Design review of a minibinder against a Rokubacteria response regulatory domain

The target is a response regulatory domain-containing protein from unclassified Candidatus Rokubacteria, and the sequence used may be a single domain of it.

Target sequence: MTGILLIDHDRPFAQRVGLACLERGIAVGIAENVCEGIRFLLDRPVSAVLVDSGLLRLPAVDQAKLFEAVAPGVPVVVLVSEEVPLPERVRYQVLGFQVLSKPFPVDDLVRKAEALTAAATIRPGR

Starting design, a 78-residue minibinder: GILTIEVIFTPPDSDEEKTVIVRFDPDTETMTPEFRGGRLSKKQQSYGNFLALIALLRKGAPKSAARLLLPAIEEADQ

Computed backbone of the complex, before any changes:
Amino acid sequence: MTGILLIDHDRPFAQRVGLACLERGIAVGIAENVCEGIRFLLDRPVSAVLVDSGLLRLPAVDQAKLFEAVAPGVPVVVLVSEEVPLPERVRYQVLGFQVLSKPFPVDDLVRKAEALTAAATIRPGR
Amino acid sequence: GILTIEVIFTPPDSDEEKTVIVRFDPDTETMTPEFRGGRLSKKQQSYGNFLALIALLRKGAPKSAARLLLPAIEEADQ
């Protein structure tokens, strides 16, 4: 089973996500920044990437090119805080990201991760 | 042979055109970024190295080449 990658430096949050994924049998990798996330993706396939918007340091279009280049066809969910203006959220969506707005229950995130993992299993991957 | 990537870009915080050149030597497994177009801040170098990483991956360069560029990007964040 391919797992997911969470790119977030909020360690208590990442731990809660990791425990909830473990309870559902979902493998989860944790990276504290985008470079560590890219290193992870170069080593192994994942079914989805979940990334905190505050860690994205490129313009959104270049960020989309980066994830598509390193992990082609893998859905990327950008976790946006309340401070992110609506036009920026829409720009992520237009560029092909899925967007999830904070605050959200950890269970909602984990159910989304579970759905993305299940969808990848139905589509033969290589 | 040496794999060479050249990317011409304008940093988001500047109106000046810059160039990053990345050369990967598969025999020694080494990679050295080189910047042109005047002085670049570490942030501008990091941005250029990210664009070079995208170009490497799009051209199908070995993953070992892509991994070698990550420390240069990480160093600029210090």

The site on the target comprises helical residues C35, I38, R39, L42, D43, D62, K65, L66, A69 and V70, with loop residues R57, L58 and P59. At the start, the binder's first helix lays Y47, F50, L53, I54 and L57 along the target surface from L58 to V70. Its second helix covers target C35, I38 and L42, while binder R67, E74 and D77 form salt bridges with target D43, R39 and R57, respectively. All structures and outcomes here come from computation, and none from experiment.

Step 1. F50L/R67D is predicted to improve binding. In the first helix, the smaller L50 keeps target L58 but no longer reaches L66. In the second, D67 gives up target L42 and D43, and binder K63 takes over the salt bridge to D43. With mostly losses at the interface, the contacts do not explain the gain. Both mutations carry forward.

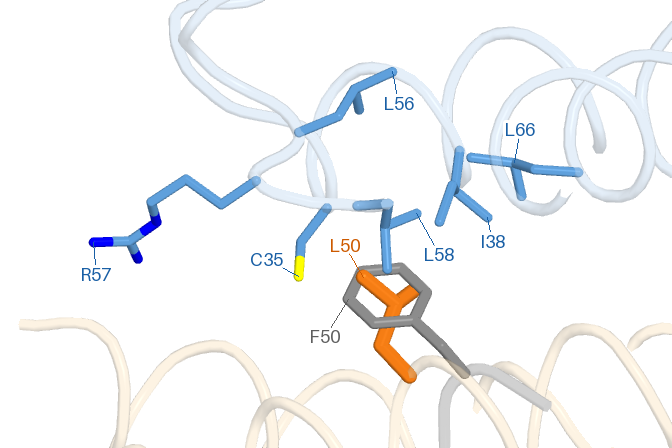
F50L near target C35, L58 and L66, with the old side chain in gray, the new one in orange and target residues in blue. In every panel, a dashed line is a polar contact in that particular model; the description keeps to bonds found in a majority of the models.

Step 2. K63V/L70D is predicted to bind far worse and is dropped. Binder K63 had paired with target D43, and L70 had rested against target C35, I38 and R39. The variant cannot be placed reliably, plausibly because it removes a salt bridge and puts a carboxylate on a largely nonpolar patch.

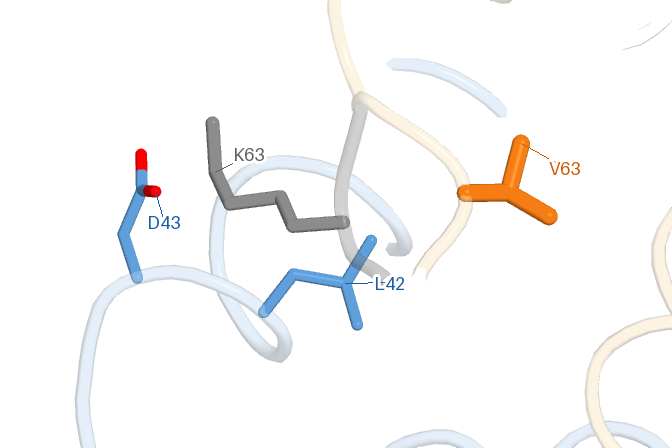
K63V, overlaid on the earlier pose, beside target L42 and D43.

Step 3. With L50F/P71D, predicted binding is stronger. The restored ring spans target C35, R57, L58 and L66, where leucine reached only L58. In the second helix, D71 forms a salt bridge with target R39, which proline only grazed, and binder S46 gains a hydrogen bond to target R57. Either mutation could account for the gain, and both are kept.

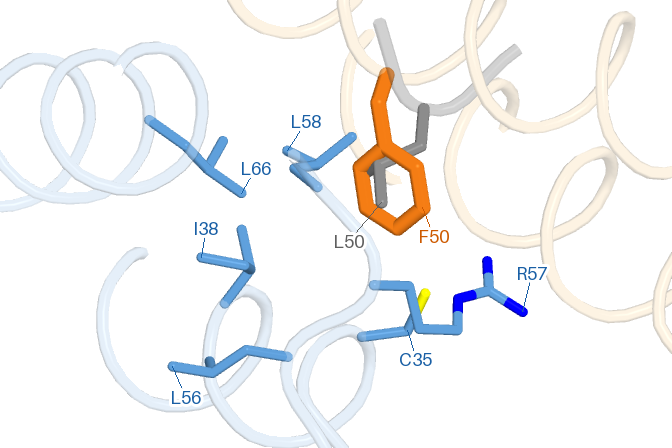
L50F among target C35, R57, L58 and L66.

Step 4. R58E/K63Y/L70F/E74W is predicted to impair binding severely, and no dependable complex emerges. Aromatic rings replace the binder's partners for target D43 (K63) and R39 (E74), as well as the leucine against target I38. Lost charge pairing and crowding are both possible causes. The step 3 design remains the best design so far.

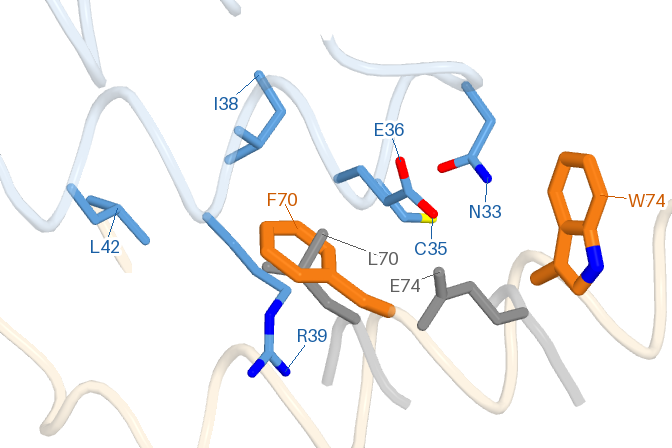
L70F and E74W near target C35, I38 and R39.

Step 5. K43R/D67R leaves predicted binding about the same and is not kept. Binder position 43 makes no lasting contact either way. R67 trades the aspartate's salt bridge to target R39 for one to D43, while binder K63 shifts from D43 to the backbone of target L42. The exchanges appear to cancel.

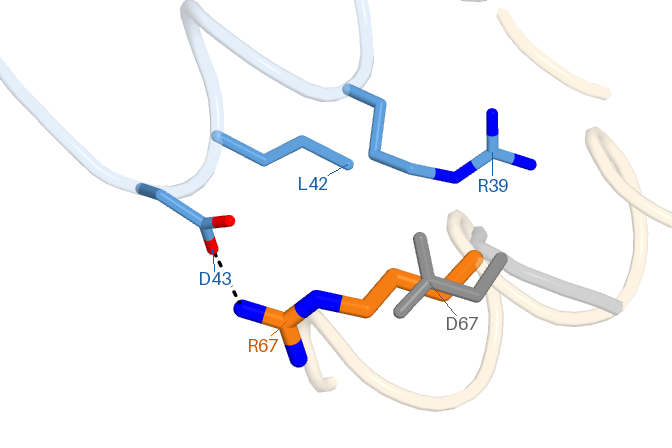
D67R beside target R39, L42 and D43.

Step 6. For L53M/L70W/D71T/I73K, predicted binding is much weaker, and the set is discarded. Binder L53 had touched target L66, L70 and I73 had covered target C35, and D71 had paired with target R39. The new contacts are uncertain, but a bulky indole and a charged lysine may suit the surface around C35 poorly.

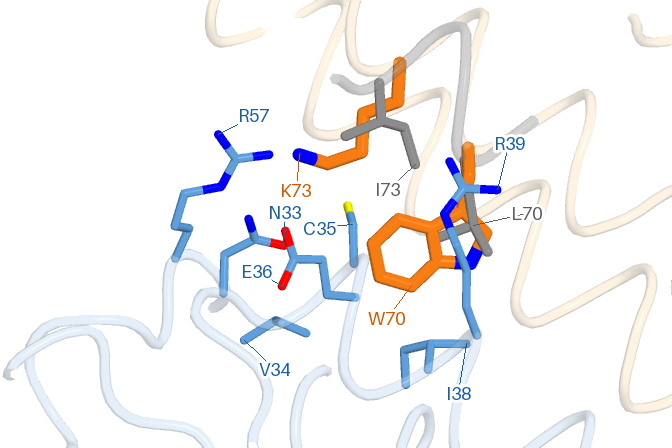
L70W and I73K, overlaid on the earlier pose, near target C35, I38 and R39.

Step 7. L53M/I54A/D67Y/L70F is predicted to bind much worse than the best design so far. M53 only brushes target L66, and A54 loses target K65, suggesting looser packing along the first helix. Y67 exchanges the salt bridge to target R39 for contacts with L42 and D43. F70 keeps the leucine's partners, but binder E74 comes off target C35.

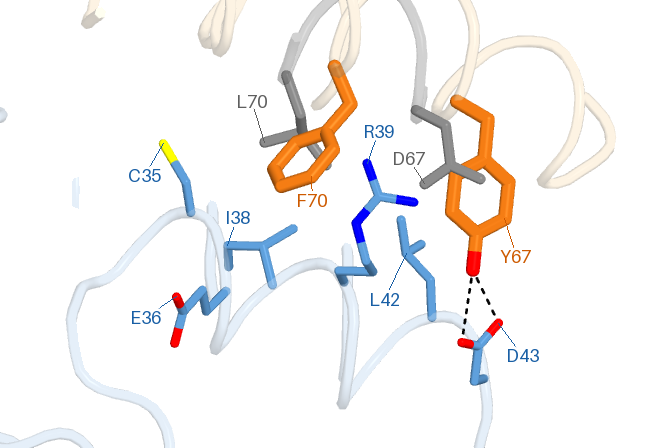
L70F and D67Y with target C35, I38, R39, L42 and D43.

Step 8. D71Y/E74Y is predicted to impair binding greatly and is set aside. Both acids had formed salt bridges with target R39, whereas the tyrosines merely skim the target. Binder F50 also loses target C35 and R57. Neutral rings probably cannot replace negative charge beside R39.

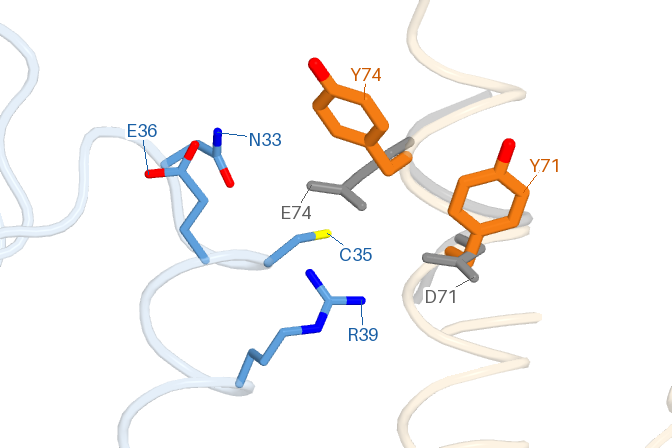
E74Y and D71Y near target N33, C35 and R39.

Step 9. Y47A/L51A makes predicted binding far weaker, so neither mutation stays. Binder Y47 had lain against target L58 and P59 and hydrogen-bonded to D62, which binder L51 also touched. The alanines leave only a faint contact with L58, so this part of the first helix seems to need longer side chains.

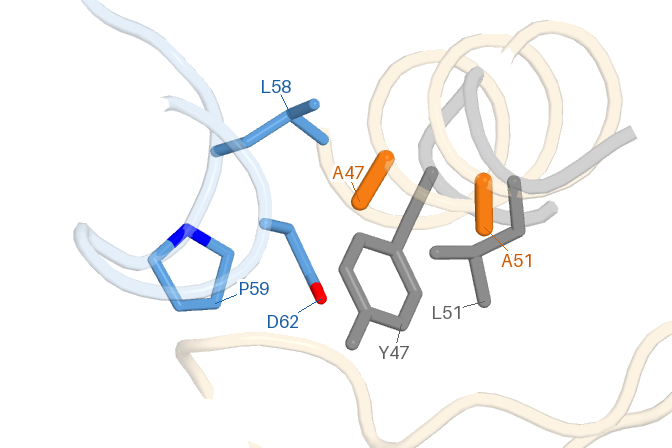
Y47A and L51A opposite target L58, P59 and D62.

Step 10. K63I/A66K is predicted to bind far worse, with no reliable placement on the target, and is dropped. Isoleucine cannot reproduce the salt bridge from binder K63 to target D43. Binder A66 had sat lightly against target L42, where a long, charged lysine may fit badly.

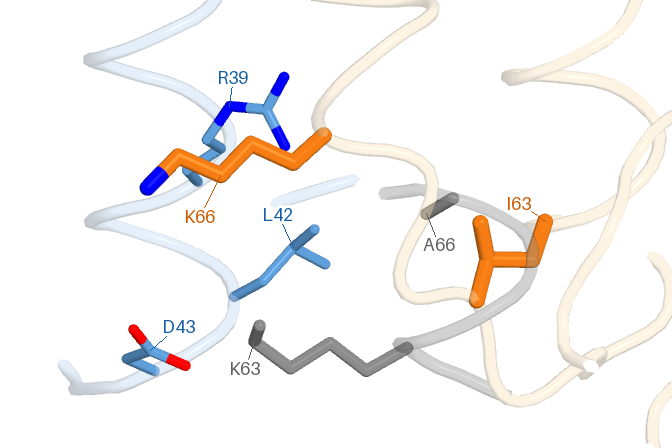
K63I and A66K, overlaid on the earlier pose, by target L42 and D43.

Step 11. With L70Y/E74V, predicted binding is much weaker and the bound arrangement is unclear. Tyrosine brings bulk and a hydroxyl to the position that met target C35, I38 and R39, while valine removes a salt bridge to R39. Either could be responsible, and the step 3 design stands.

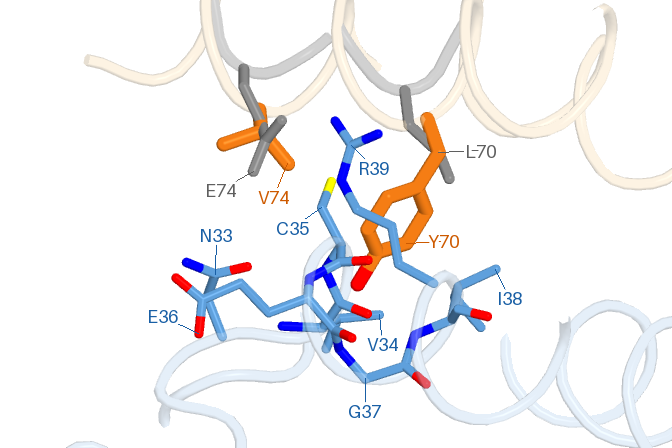
L70Y and E74V, overlaid on the earlier pose, near target C35, I38 and R39.

Step 12. S41T/Y47R/K63L/D67R is predicted to impair binding sharply and is not adopted. Binder loop position 41 stays clear of the target. R47 and R67 form salt bridges with target D62 and D43, but the bridges from binder K63 and D67 disappear, as does the hydrogen bond from binder S46 to target R57. The new ion pairs apparently do not cover the losses.

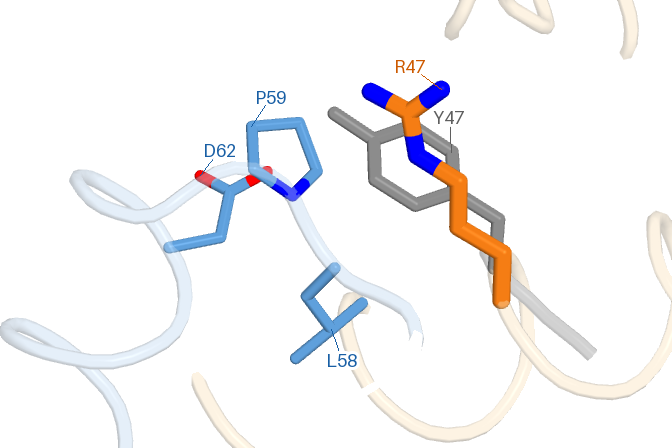
Y47R beside target L58, P59 and D62.

Step 13. N49L/R58E/S64E is predicted to bind better and becomes the best design so far. Binder positions 49 and 64 make no persistent contact before or after. At position 58 in the first helix, arginine grazed target K65 and A69, and glutamate grazes only A69. Binder I54 and A66 gain packing against target D62 and L42, respectively. Less repulsion near K65 might help, but the contacts give no clear explanation.

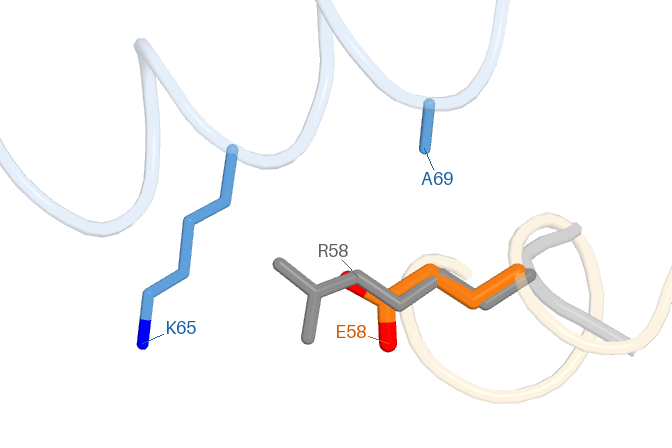
R58E near target K65 and A69.

Step 14. For L70W/E74W, predicted binding is far weaker, and the pair is rejected. No trustworthy complex is available to inspect. Two indoles may overcrowd the surface at target C35, which both original residues touched, and the salt bridge from binder E74 to target R39 is necessarily lost.

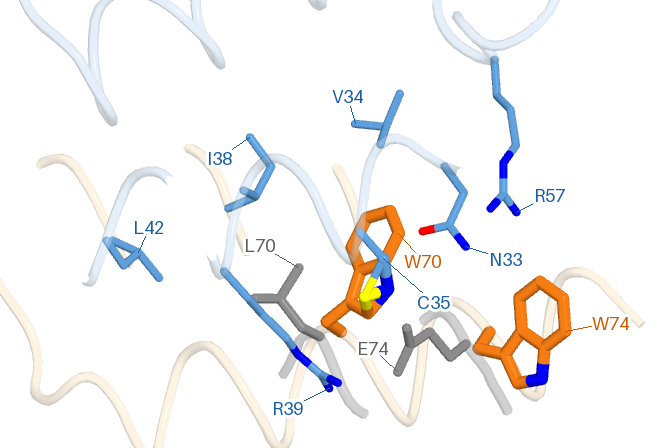
L70W and E74W around target C35, I38 and R39.

Step 15. E16R/K43R/D67R/L69A is predicted to improve binding, and all four mutations carry forward. Binder position 67 again switches from target R39 to D43, and binder K63 turns to the backbone of target L42. The other three positions have no stable target contact. Since K43R/D67R was neutral in step 5, the gain may arise indirectly from E16R in a loop, L69A in the second helix or the changed background.

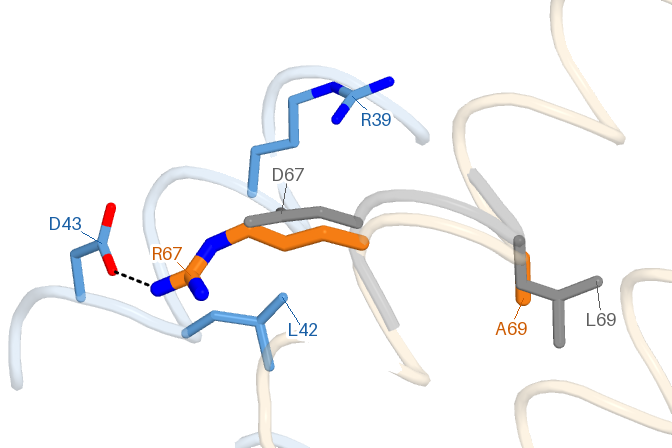
D67R and L69A with target R39, L42 and D43.

Step 16. S46V/Y47R/F50I is predicted to bind worse and is not kept. V46 cannot make the serine's hydrogen bond to target R57. R47 pairs with target D62 but leaves L58, and I50 retains target L58 while losing C35 and L66. The aromatic rings probably cover this surface more fully.

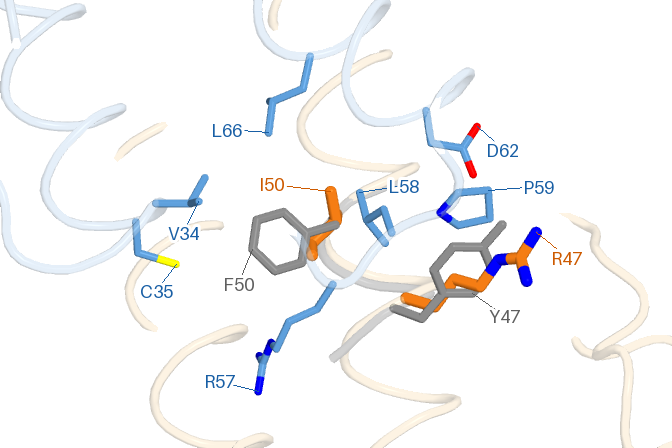
Y47R and F50I among target C35, L58, P59, D62 and L66.

Step 17. Y47F/L70F makes predicted binding much weaker and is discarded. F47 lacks the hydroxyl that bonded to target D62, and F70 enlarges the side chain facing target C35, I38 and R39. Both mutations look conservative, yet the variant has no well-defined binding mode, and their effects cannot be separated.

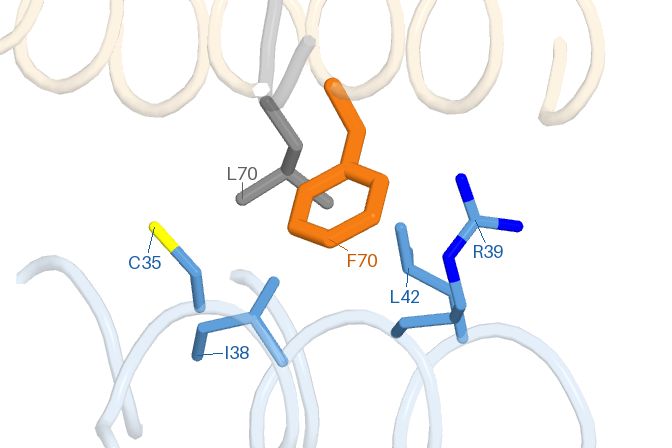
L70F beside target C35, I38, R39 and L42.

The best design overall comes from step 15 and is predicted to bind far better than the start. It carries E16R/K43R/N49L/R58E/S64E/L69A/P71D, with F50 and R67 restored.

Final sequence: GILTIEVIFTPPDSDREKTVIVRFDPDTETMTPEFRGGRLSKRQQSYGLFLALIALLEKGAPKEAARLALDAIEEADQ

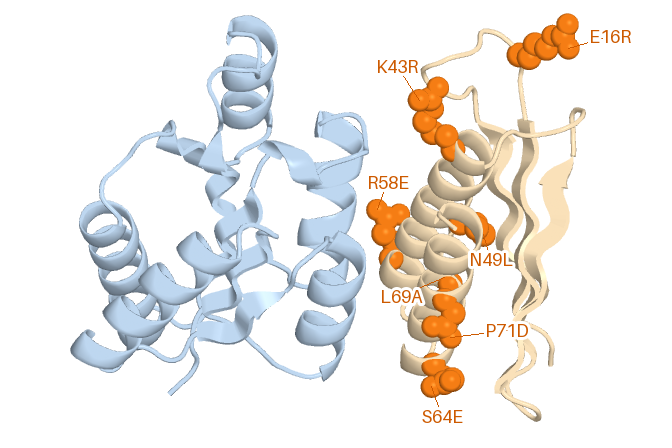
The final complex, with the target in pale blue, the binder in pale orange and side chains that differ from the start as orange spheres.

On the binder's first helix, the predictions favor broad nonpolar coverage with polar anchors. Y47 covers target L58 and P59 and bonds to D62, while S46 bonds to target R57. F50 spans target C35, L58 and L66, although leucine was tolerated there. Aliphatic L51, L53, I54 and L57 continue the packing from target D62 to V70.

On the second helix, they favor leucine at 70 against target C35 and I38, flanked by nonpolar A66 and I73. Complementary charges surround this core: D71 and E74 for target R39, D77 for target R57, and K63 and R67 near target L42 and D43, with position 67 also accepting aspartate.

The predictions argue against aromatic or acidic residues at binder position 70, and against replacing binder Y47, K63 or E74. Every such variant is predicted to bind worse, though each carries other mutations, so these preferences are inferred from recurring patterns.